# Designing a nanobody against PqqD

The target is the pyrroloquinoline quinone biosynthesis peptide chaperone PqqD from Acidobacteriaceae.

Target sequence: MIDTSNRVPQLARGCRVQSRNEDETVLLIPEGLLRLKGAAAEILAFVDGQRTVSQITDALQAQYPPEAHAQIAQEVDGFLRSLHQRSVLLFKEA

Starting nanobody, numbered sequentially along the chain: QVQLVESGGGLVQVGGSLRLSCVVSGSVLSIFRRGWYRQAPGKRREMVADIANDGRTYYAGSVKGRFTISRDNAKKTSYLQMNNVKPEDTGVYYCRLLTKETYWGQGTQVTVSS

Predicted complex (target, then binder):
Amino acid sequence: MIDTSNRVPQLARGCRVQSRNEDETVLLIPEGLLRLKGAAAEILAFVDGQRTVSQITDALQAQYPPEAHAQIAQEVDGFLRSLHQRSVLLFKEA
Amino acid sequence: QVQLVESGGGLVQVGGSLRLSCVVSGSVLSIFRRGWYRQAPGKRREMVADIANDGRTYYAGSVKGRFTISRDNAKKTSYLQMNNVKPEDTGVYYCRLLTKETYWGQGTQVTVSS
């Protein structure tokens, strides 16, 4: 498993986040759209092409009690890797 | 303009129950979480409970098993059911709305009398 914690995630060209209502956020991609629920939309709110994966994790953990921190780290890593595998997200050097 | 309005606070006897409500008014998008915090005199504001848009919940250890957070998205409302209240639950309770920004309500006083 490649360690991306010091890399900077960035949405690929042609992909963008769109809020459709209070509780629905989608990721627009060339193939269509992905509905984002739970932590996914919150994670993408911190994907700005400047924060590293580690910095995104820290920012999210600050919003949650300590008991949730391990799960948040796992969700950030897993979600961003899944987008990378779909070629909708790139990892850049810090 | 987004406003959060709490209601349901007041005086409650030790061991009693109270239900707080928080209604969101105005237009807001991308709500990630709705939560409840509280602040006792001379202490920092602390998290009590949170609920994400997928229904996952978290509770502070001091209220776990006694308090329940819930939401009704159609009414744009979150609830905090407080059961078996203790004197240490006394404080001002604030609802929180987490979007790209954080929004707070004005606070509602809960006083637990012995």
């Amino acid at each position: 498993m490649i360690d991306t914690s010091n890399r900077v995630p960035q949405l690929a060209r042609g992909c963008r986040v769109q809020s459709r209502n209070e509780d629905e956020t989608v990721l627009l991609i060339p193939e269509g759209l992905l509905r984002l629920k739970g932590a996914a939309a919150e994670i993408l709110a911190f994907v700005d092409g400047q924060r590293t994966v580690s910095q995104i994790t820290d920012a999210l953990q600050a919003q949650y009690p300590p008991e949730a921190h391990a799960q948040i780290a796992q969700e950030v890593d897993g979600f961003l890797r899944s987008l990378h595998q779909r070629s909708v997200l790139l990892f850049k050097e810090a | 303009q987004v406003q959060l309005v709490e209601s349901g606070g007041g005086l409650v006897q030790v061991g009693g129950s109270l239900r707080l409500s928080c209604v969101v008014s105005g237009s807001v998008l991308s709500i990630f979480r709705r939560g409840w915090y509280r602040q006792a005199p001379g202490k920092r504001r602390e998290m009590v409970a949170d609920i994400a848009n997928d229904g996952r919940t978290y509770y502070a250890g001091s209220v776990k098993g006694r308090f329940t957070i819930s939401r009704d998205n159609a009414k744009k409302t979150s609830y905090l059911q407080m059961n078996n209240v203790k004197p240490e639950d006394t404080g001002v309770y604030y609802c929180r709305l987490l979007t790209k920004e954080t929004y707070w309500g004005q606070g509602t006083q809960v006083t637990v009398s012995s």

All structures and outcomes here are computed predictions, so real binding may differ.

## Mutant 1

Problem: In the nanobody's CDR1 loop, I31 rests against target E22, and their backbones share a hydrogen bond. In its CDR2 loop, Y58 lies against target P65. What do I31F and Y58L do together?

Solution: Predicted binding is much weaker, and the starting design remains the current lead. No reliable binding arrangement emerges. Phenylalanine may crowd the backbone pairing, or leucine may cover the proline less well than an aromatic ring.

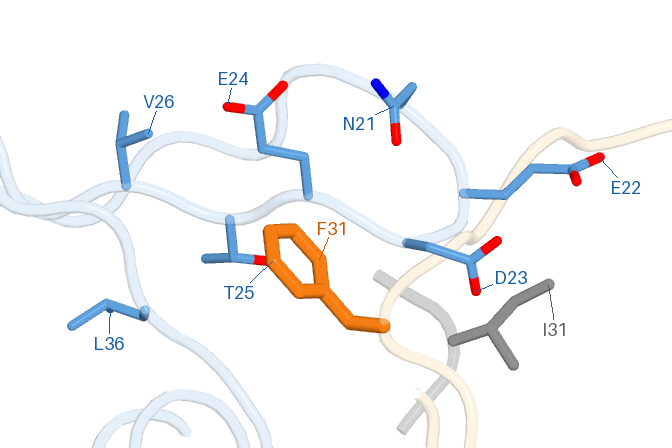
I31F laid onto the earlier pose near target N21, E22 and D23, with the old side chain gray, the new one orange and target residues blue. Each close-up shows one of several predicted models, with close polar atoms joined by dashes; the text counts only contacts that most of the models share.

## Mutant 2

Problem: Binder L29 touches target N21, binder L98 in CDR3 touches target Q63, and binder A52 has no lasting partner. What follows from L29K, A52S and L98S?

Solution: Predicted binding is about the same, so the current lead stays. The lysine makes a backbone hydrogen bond to target S19, while neither serine holds a contact. Nearby contacts shift both ways, which suggests that neither leucine is essential.

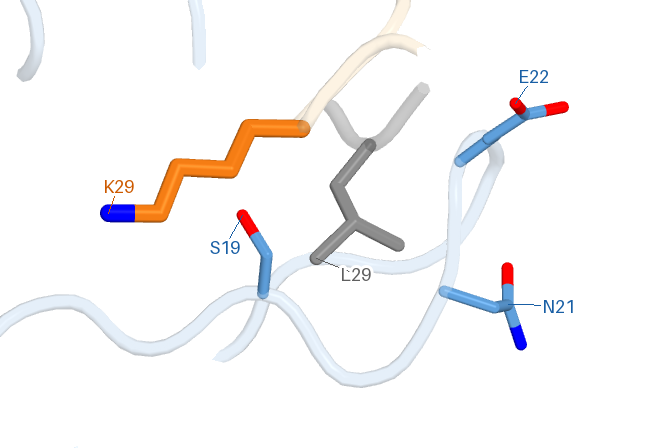
L29K beside target S19, N21 and E22.

## Mutant 3

Problem: Binder D54 sits against target G38, and binder R96 hydrogen-bonds to target Q63. How does the design respond to D54S and R96G?

Solution: It is predicted to bind much more weakly and cannot be placed with confidence. Both changes remove a charge and shorten the side chain, and glycine may also loosen CDR3. Either could be responsible.

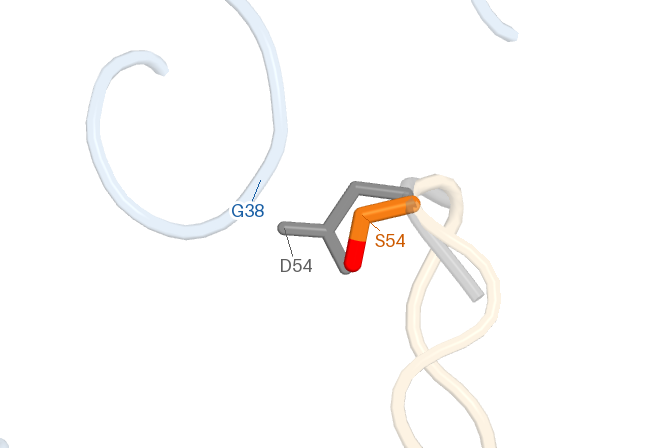
D54S overlaid on the earlier pose, next to target G38.

## Mutant 4

Problem: Binder I31 pairs its backbone with target E22, while binder R56 forms a salt bridge with target E75. What happens with I31P and R56V?

Solution: Predicted binding is weaker, with the nanobody's position uncertain. Proline lacks a backbone amide hydrogen and restricts loop shape, so it may disturb the pairing. Valine, meanwhile, cannot form a salt bridge.

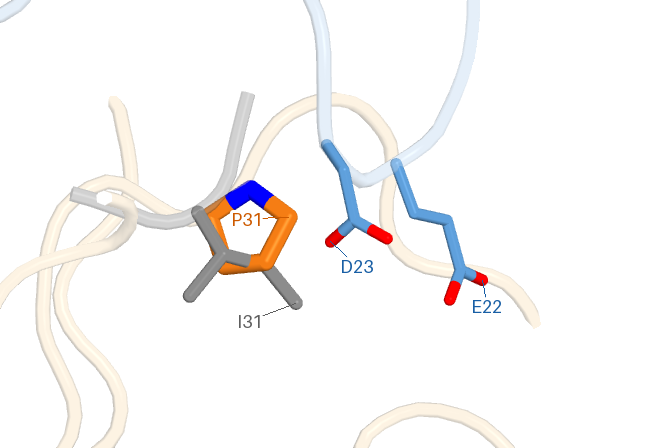
I31P beside target E22 and D23.

## Mutant 5

Problem: Binder L29 touches target N21, and binder S30 hydrogen-bonds to target S19, N21 and T25. Binder N53 only grazes target D23 and G38. What comes of L29K, S30N and N53S?

Solution: The result is weaker predicted binding and no dependable pose. Since L29K is tolerated in mutant 2, suspicion falls on the other changes. Asparagine may be too long for the serine's hydrogen-bond network.

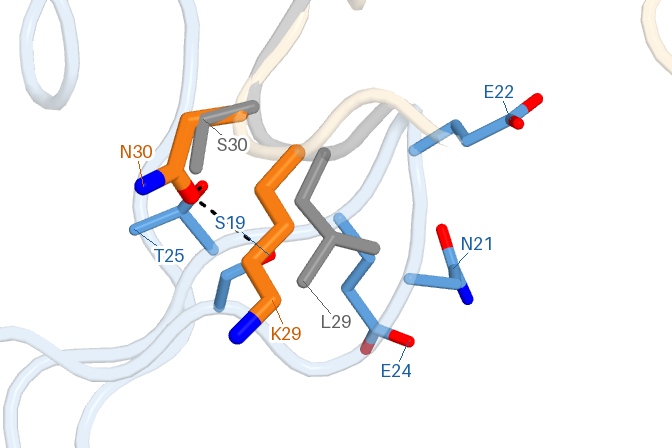
S30N and L29K near target S19, N21 and T25.

## Mutant 6

Problem: Binder V28 brushes target E22, and binder R56 pairs with target E75. V28T preserves size and R56K preserves charge. How does this pair fare?

Solution: Predicted binding becomes much weaker, and the modelled contacts are too uncertain to explain why. One possibility is that lysine cannot reproduce the reach and hydrogen-bond geometry of arginine.

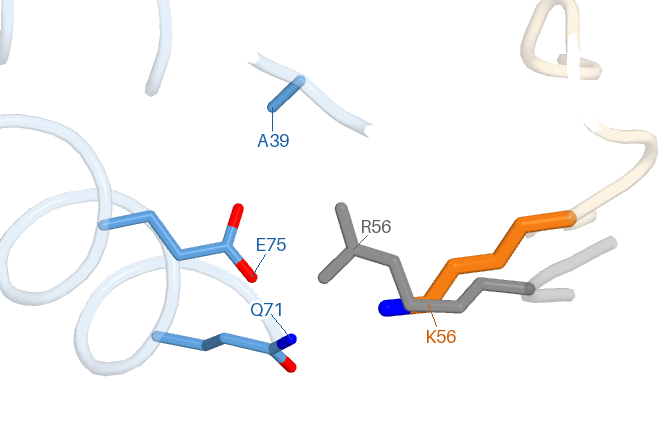
R56K near target A39, Q71 and E75.

## Mutant 7

Problem: Binder I31 lies against target E22 and bonds to its backbone, while binder A52 makes no regular contact. What is the effect of I31V and A52R?

Solution: Predicted binding is much stronger, and this mutant becomes the current lead. Binder V31 keeps the isoleucine's contacts. Binder R52 now lies along target A39 and Y64 and forms a salt bridge with target E75, although binder K76 and R96 each lose an interaction. Arginine plausibly drives the gain, since its long stem fills space and its positive tip meets an acid, but the changes are not tested separately.

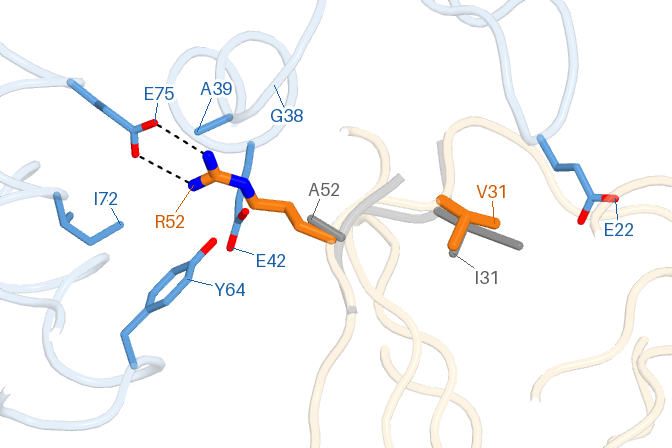
A52R and I31V with target E22, A39, Y64 and E75.

## Mutant 8

Problem: In the current lead, L29 touches target S19 and N21, and binder R52 engages target A39, Y64 and E75. Where do L29Y and R52G take the design?

Solution: They give much weaker predicted binding, without a trustworthy pose. Glycine supplies neither the arginine's packing nor its charge, which is the likeliest cause, though the bulky tyrosine may contribute.

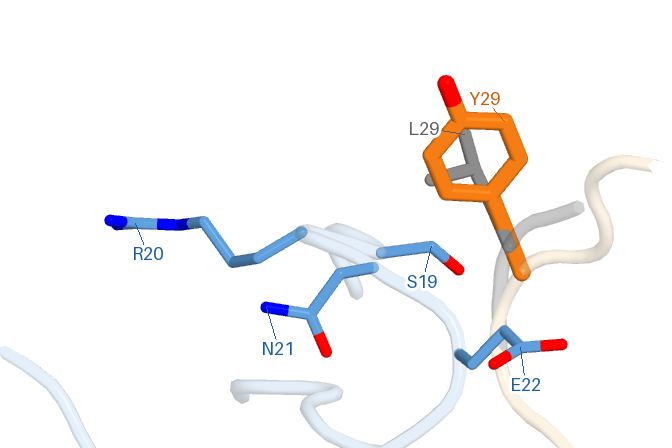
L29Y near target S19, R20 and N21.

## Mutant 9

Problem: Binder D54 touches target G38 and sits near the like charge of target E75. Binder Y58 covers target Y64, P65 and A68. What do D54L and Y58T bring?

Solution: Binding is predicted to be much weaker, and the complex is poorly defined. Threonine probably covers too little of the nonpolar patch. Leucine may also suit position 54 poorly, despite removing a repulsion.

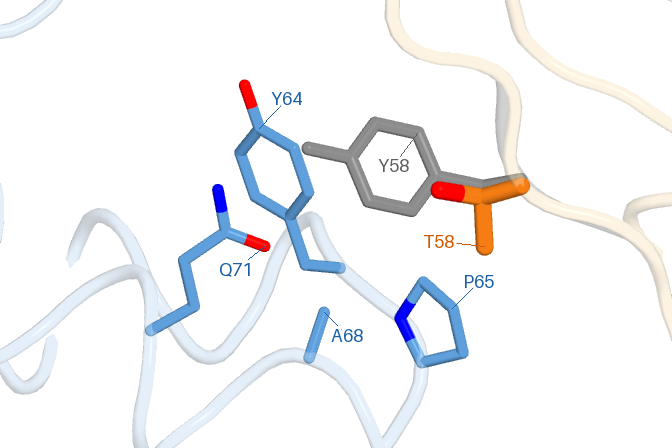
Y58T superposed on the earlier pose, near target Y64, P65 and A68.

## Mutant 10

Problem: Binder V31 pairs with target E22, binder R52 reaches target A39, Y64 and E75, and binder N53 skims target G38. What results from V31I, R52A and N53S?

Solution: Predicted binding is much weaker, with no clear placement. This mutant is simply the starting design plus N53S. Losing the arginine is a likely cause, but N53S also appears in the weaker mutant 5 and may matter too.

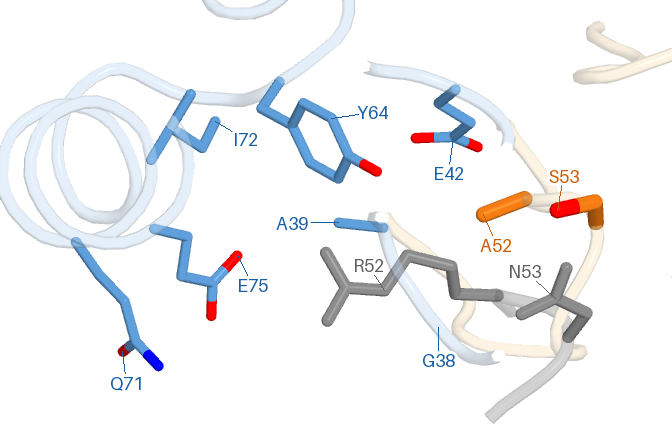
R52A and N53S near target G38, A39, Y64 and E75.

## Mutant 11

Problem: Binder V28 touches target E22, binder F32 nestles against A41, E42 and A45 of a target helix, and binder D54 meets target G38. How do V28K, F32H and D54Y play out?

Solution: Much weaker binding is predicted, and the pose is unreliable. Polar histidine may be a poor partner for the helix's alanines, and tyrosine may be too large beside the glycine. The three effects cannot be separated.

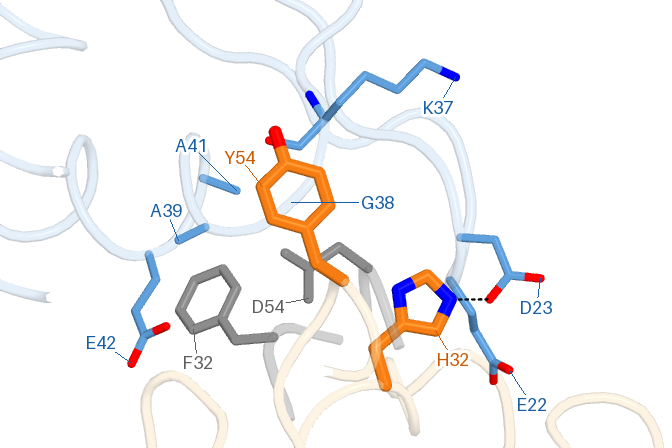
D54Y and F32H near target G38, A41 and E42.

## Mutant 12

Problem: Binder F32 lies on that same helix, binder R34 forms salt bridges with target E22 and D23, and binder L98 lightly contacts target E42 and Q63. What about F32S, R34K and L98W?

Solution: Predicted binding is much weaker, and no convincing complex forms. Serine gives up the ring's nonpolar surface, and lysine may bridge the two acids less well. The large tryptophan could also interfere.

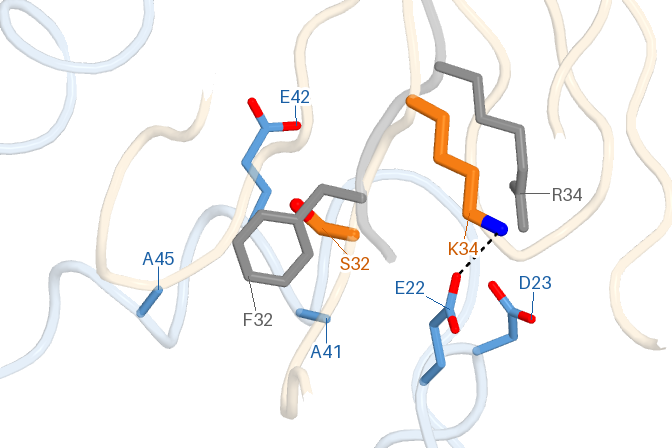
F32S and R34K with target E22, D23, A41, E42 and A45.

## Mutant 13

Problem: Binder L29 leans on target S19 and N21, and binder V31 pairs with target E22. Do L29K and V31I shift the prediction?

Solution: Predicted binding is essentially unchanged, and the current lead is kept. The lysine still touches target S19, and isoleucine preserves the backbone bond and packing. Both branched side chains seem to fit position 31, which supports A52R as the main source of mutant 7's gain.

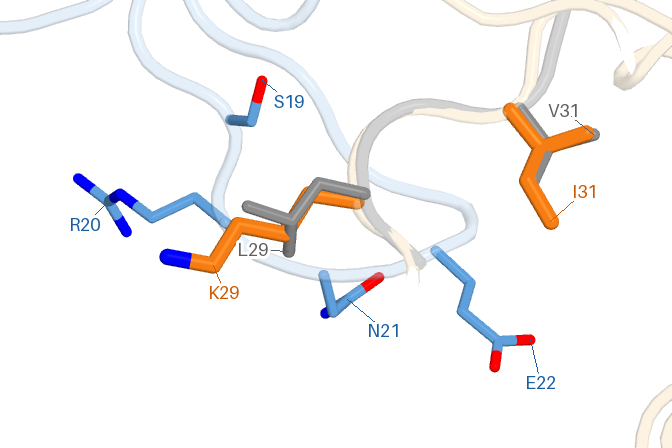
L29K and V31I beside target S19, N21 and E22.

## Mutant 14

Problem: Binder Y58 covers target Y64, P65 and A68. In the binder's CDR3, L98 grazes target E42 and Q63, while binder T102 has no consistent partner. What do Y58W, L98S and T102D do?

Solution: Predicted binding is stronger, and all three changes enter the current lead. Binder W58 covers the same three residues, and binder R52 gains contact with target G38. Neither new CDR3 residue holds onto the target, so tryptophan's broader ring is the likeliest explanation, though indirect effects remain possible.

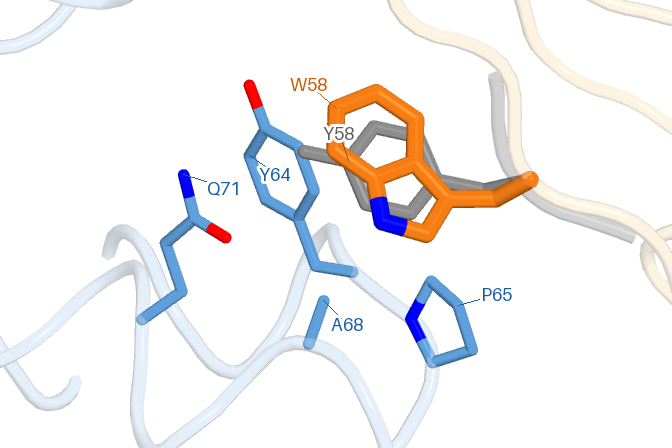
Y58W with target Y64, P65, A68 and Q71.

## Mutant 15

Problem: Binder R33 forms a salt bridge with target E42, hydrogen-bonds to target Q63 and Y64, and rests on that tyrosine. Binder Y59 just reaches target E67. What follows from R33K and Y59F?

Solution: Predicted binding holds about level, and neither change is adopted. Lysine loses the hydrogen bonds but keeps the salt bridge and packing, suggesting that charge and a long stem matter most here. Phenylalanine stays as peripheral as the tyrosine it replaces.

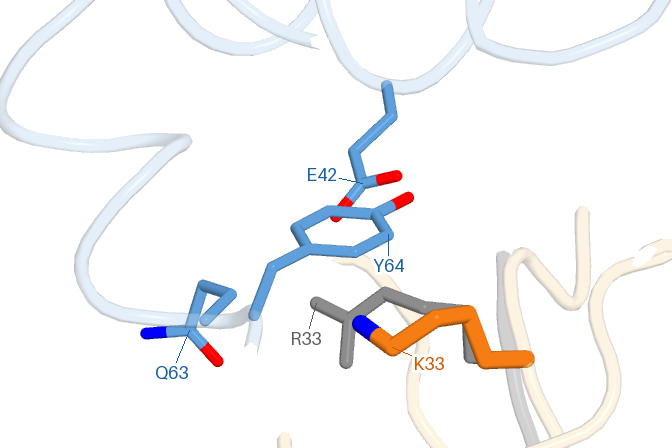
R33K near target E42, Q63 and Y64.

## Mutant 16

Problem: Binder L29 contacts target S19 and N21. Binder R56 now rests against target Q71, without its original salt bridge. How do L29G and R56Q fare?

Solution: They make predicted binding stronger, and both join the current lead. Binder Q56 hydrogen-bonds to target Q71. Binder G29 makes little contact, but its neighbours V28 and S30 gain packing on target E22 and a backbone hydrogen bond to target S19, respectively. Glycine may let the loop settle closer, and neutral glutamine may suit position 56 now that binder R52 pairs with target E75.

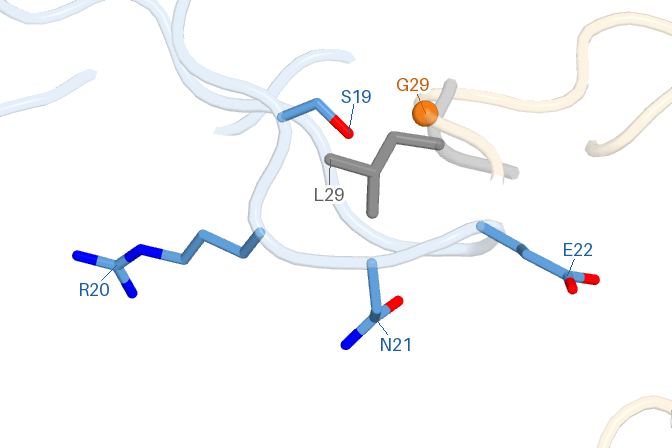
L29G beside target S19, N21 and E22.

## Mutant 17

Problem: Binder R33 and R52 both touch target Y64 and pair with target E42 and E75, respectively. Binder K100 meets target A45. What happens with R33Y, R52S and K100F?

Solution: Predicted binding turns much weaker, leaving no credible pose. Removing three positive charges, two of them in salt bridges, probably spoils the match to this acidic surface.

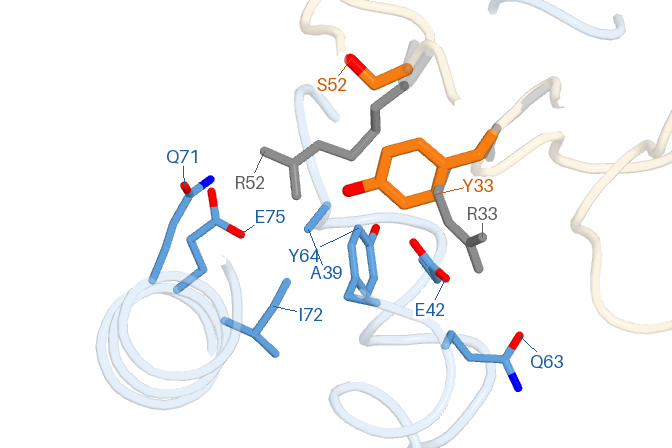
R33Y and R52S laid onto the earlier pose, near target E42, Y64 and E75.

## Mutant 18

Problem: Binder R34 forms a salt bridge with target E22, and binder N53 hydrogen-bonds to the backbone of target G38. What is the effect of R34H and N53Y?

Solution: The pair is predicted to bind much more weakly. Histidine holds no contact, while tyrosine lies against target D23 and bonds to its backbone. These new interactions apparently cannot replace the salt bridge and the original hydrogen bond.

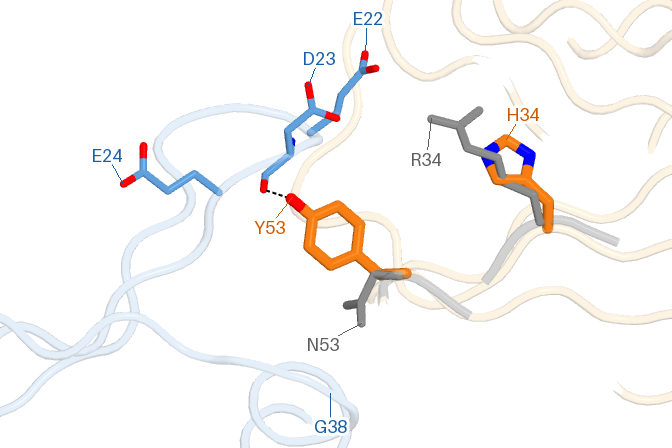
N53Y and R34H near target E22, D23 and G38.

## Mutant 19

Problem: Binder G29 skims target S19, N21 and E22, while binder R34 and N53 hold target E22 and G38, respectively. What do G29P, R34T and N53L produce?

Solution: Predicted binding is much weaker, so the current lead stands. Proline makes little contact, threonine loses the salt bridge, and leucine touches target D23 without hydrogen bonding. Binder S30 also loses its backbone bond to target S19, perhaps because proline stiffens the loop, and binder R52 slips off target Y64.

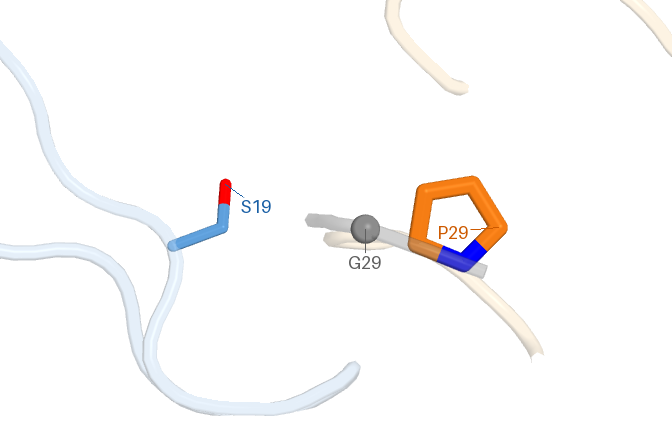
G29P beside target S19.

## What this target wants from a binder

The best design is mutant 16, which carries L29G, I31V, A52R, R56Q, Y58W, L98S and T102D. Its interface is modelled with confidence, and its predicted binding is much stronger than the starting design's.

Final sequence: QVQLVESGGGLVQVGGSLRLSCVVSGSVGSVFRRGWYRQAPGKRREMVADIRNDGQTWYAGSVKGRFTISRDNAKKTSYLQMNNVKPEDTGVYYCRLSTKEDYWGQGTQVTVSS

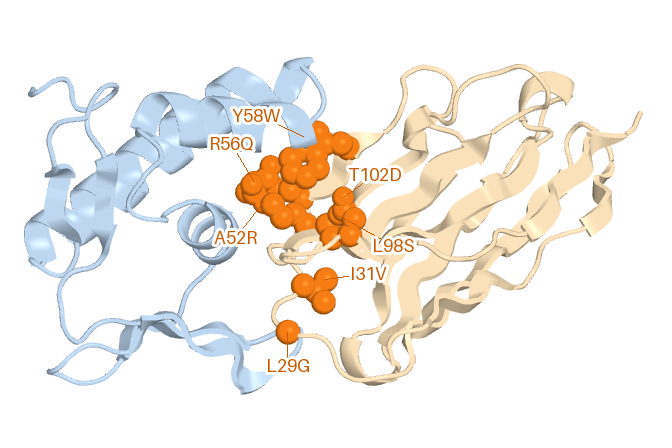
The whole final complex, with the target pale blue, the binder pale orange and side chains that differ from the start as orange spheres.

The predictions favor long, positive side chains facing the target's acids. Binder R52 with target E75 has the best support, alongside binder R34 with target E22 and arginine or lysine at binder position 33 with target E42.

They also favor aromatic rings on two largely nonpolar patches: binder F32 against target A41, E42 and A45, and binder W58 over target Y64, P65 and A68.

Around these, the preferred binder has small or polar residues. Glycine at 29, serine at 30 and valine or isoleucine at 31 fit along target S19 to T25. Binder N53 and D54 sit by target G38, and binder Q56 bonds to target Q71.

The predictions argue against removing the salt-bridging charges, shrinking the aromatic rings, putting proline at binder positions 29 or 31, or placing large nonpolar groups at 53 or 54. Because every mutant combines changes, these preferences for single positions remain inferences.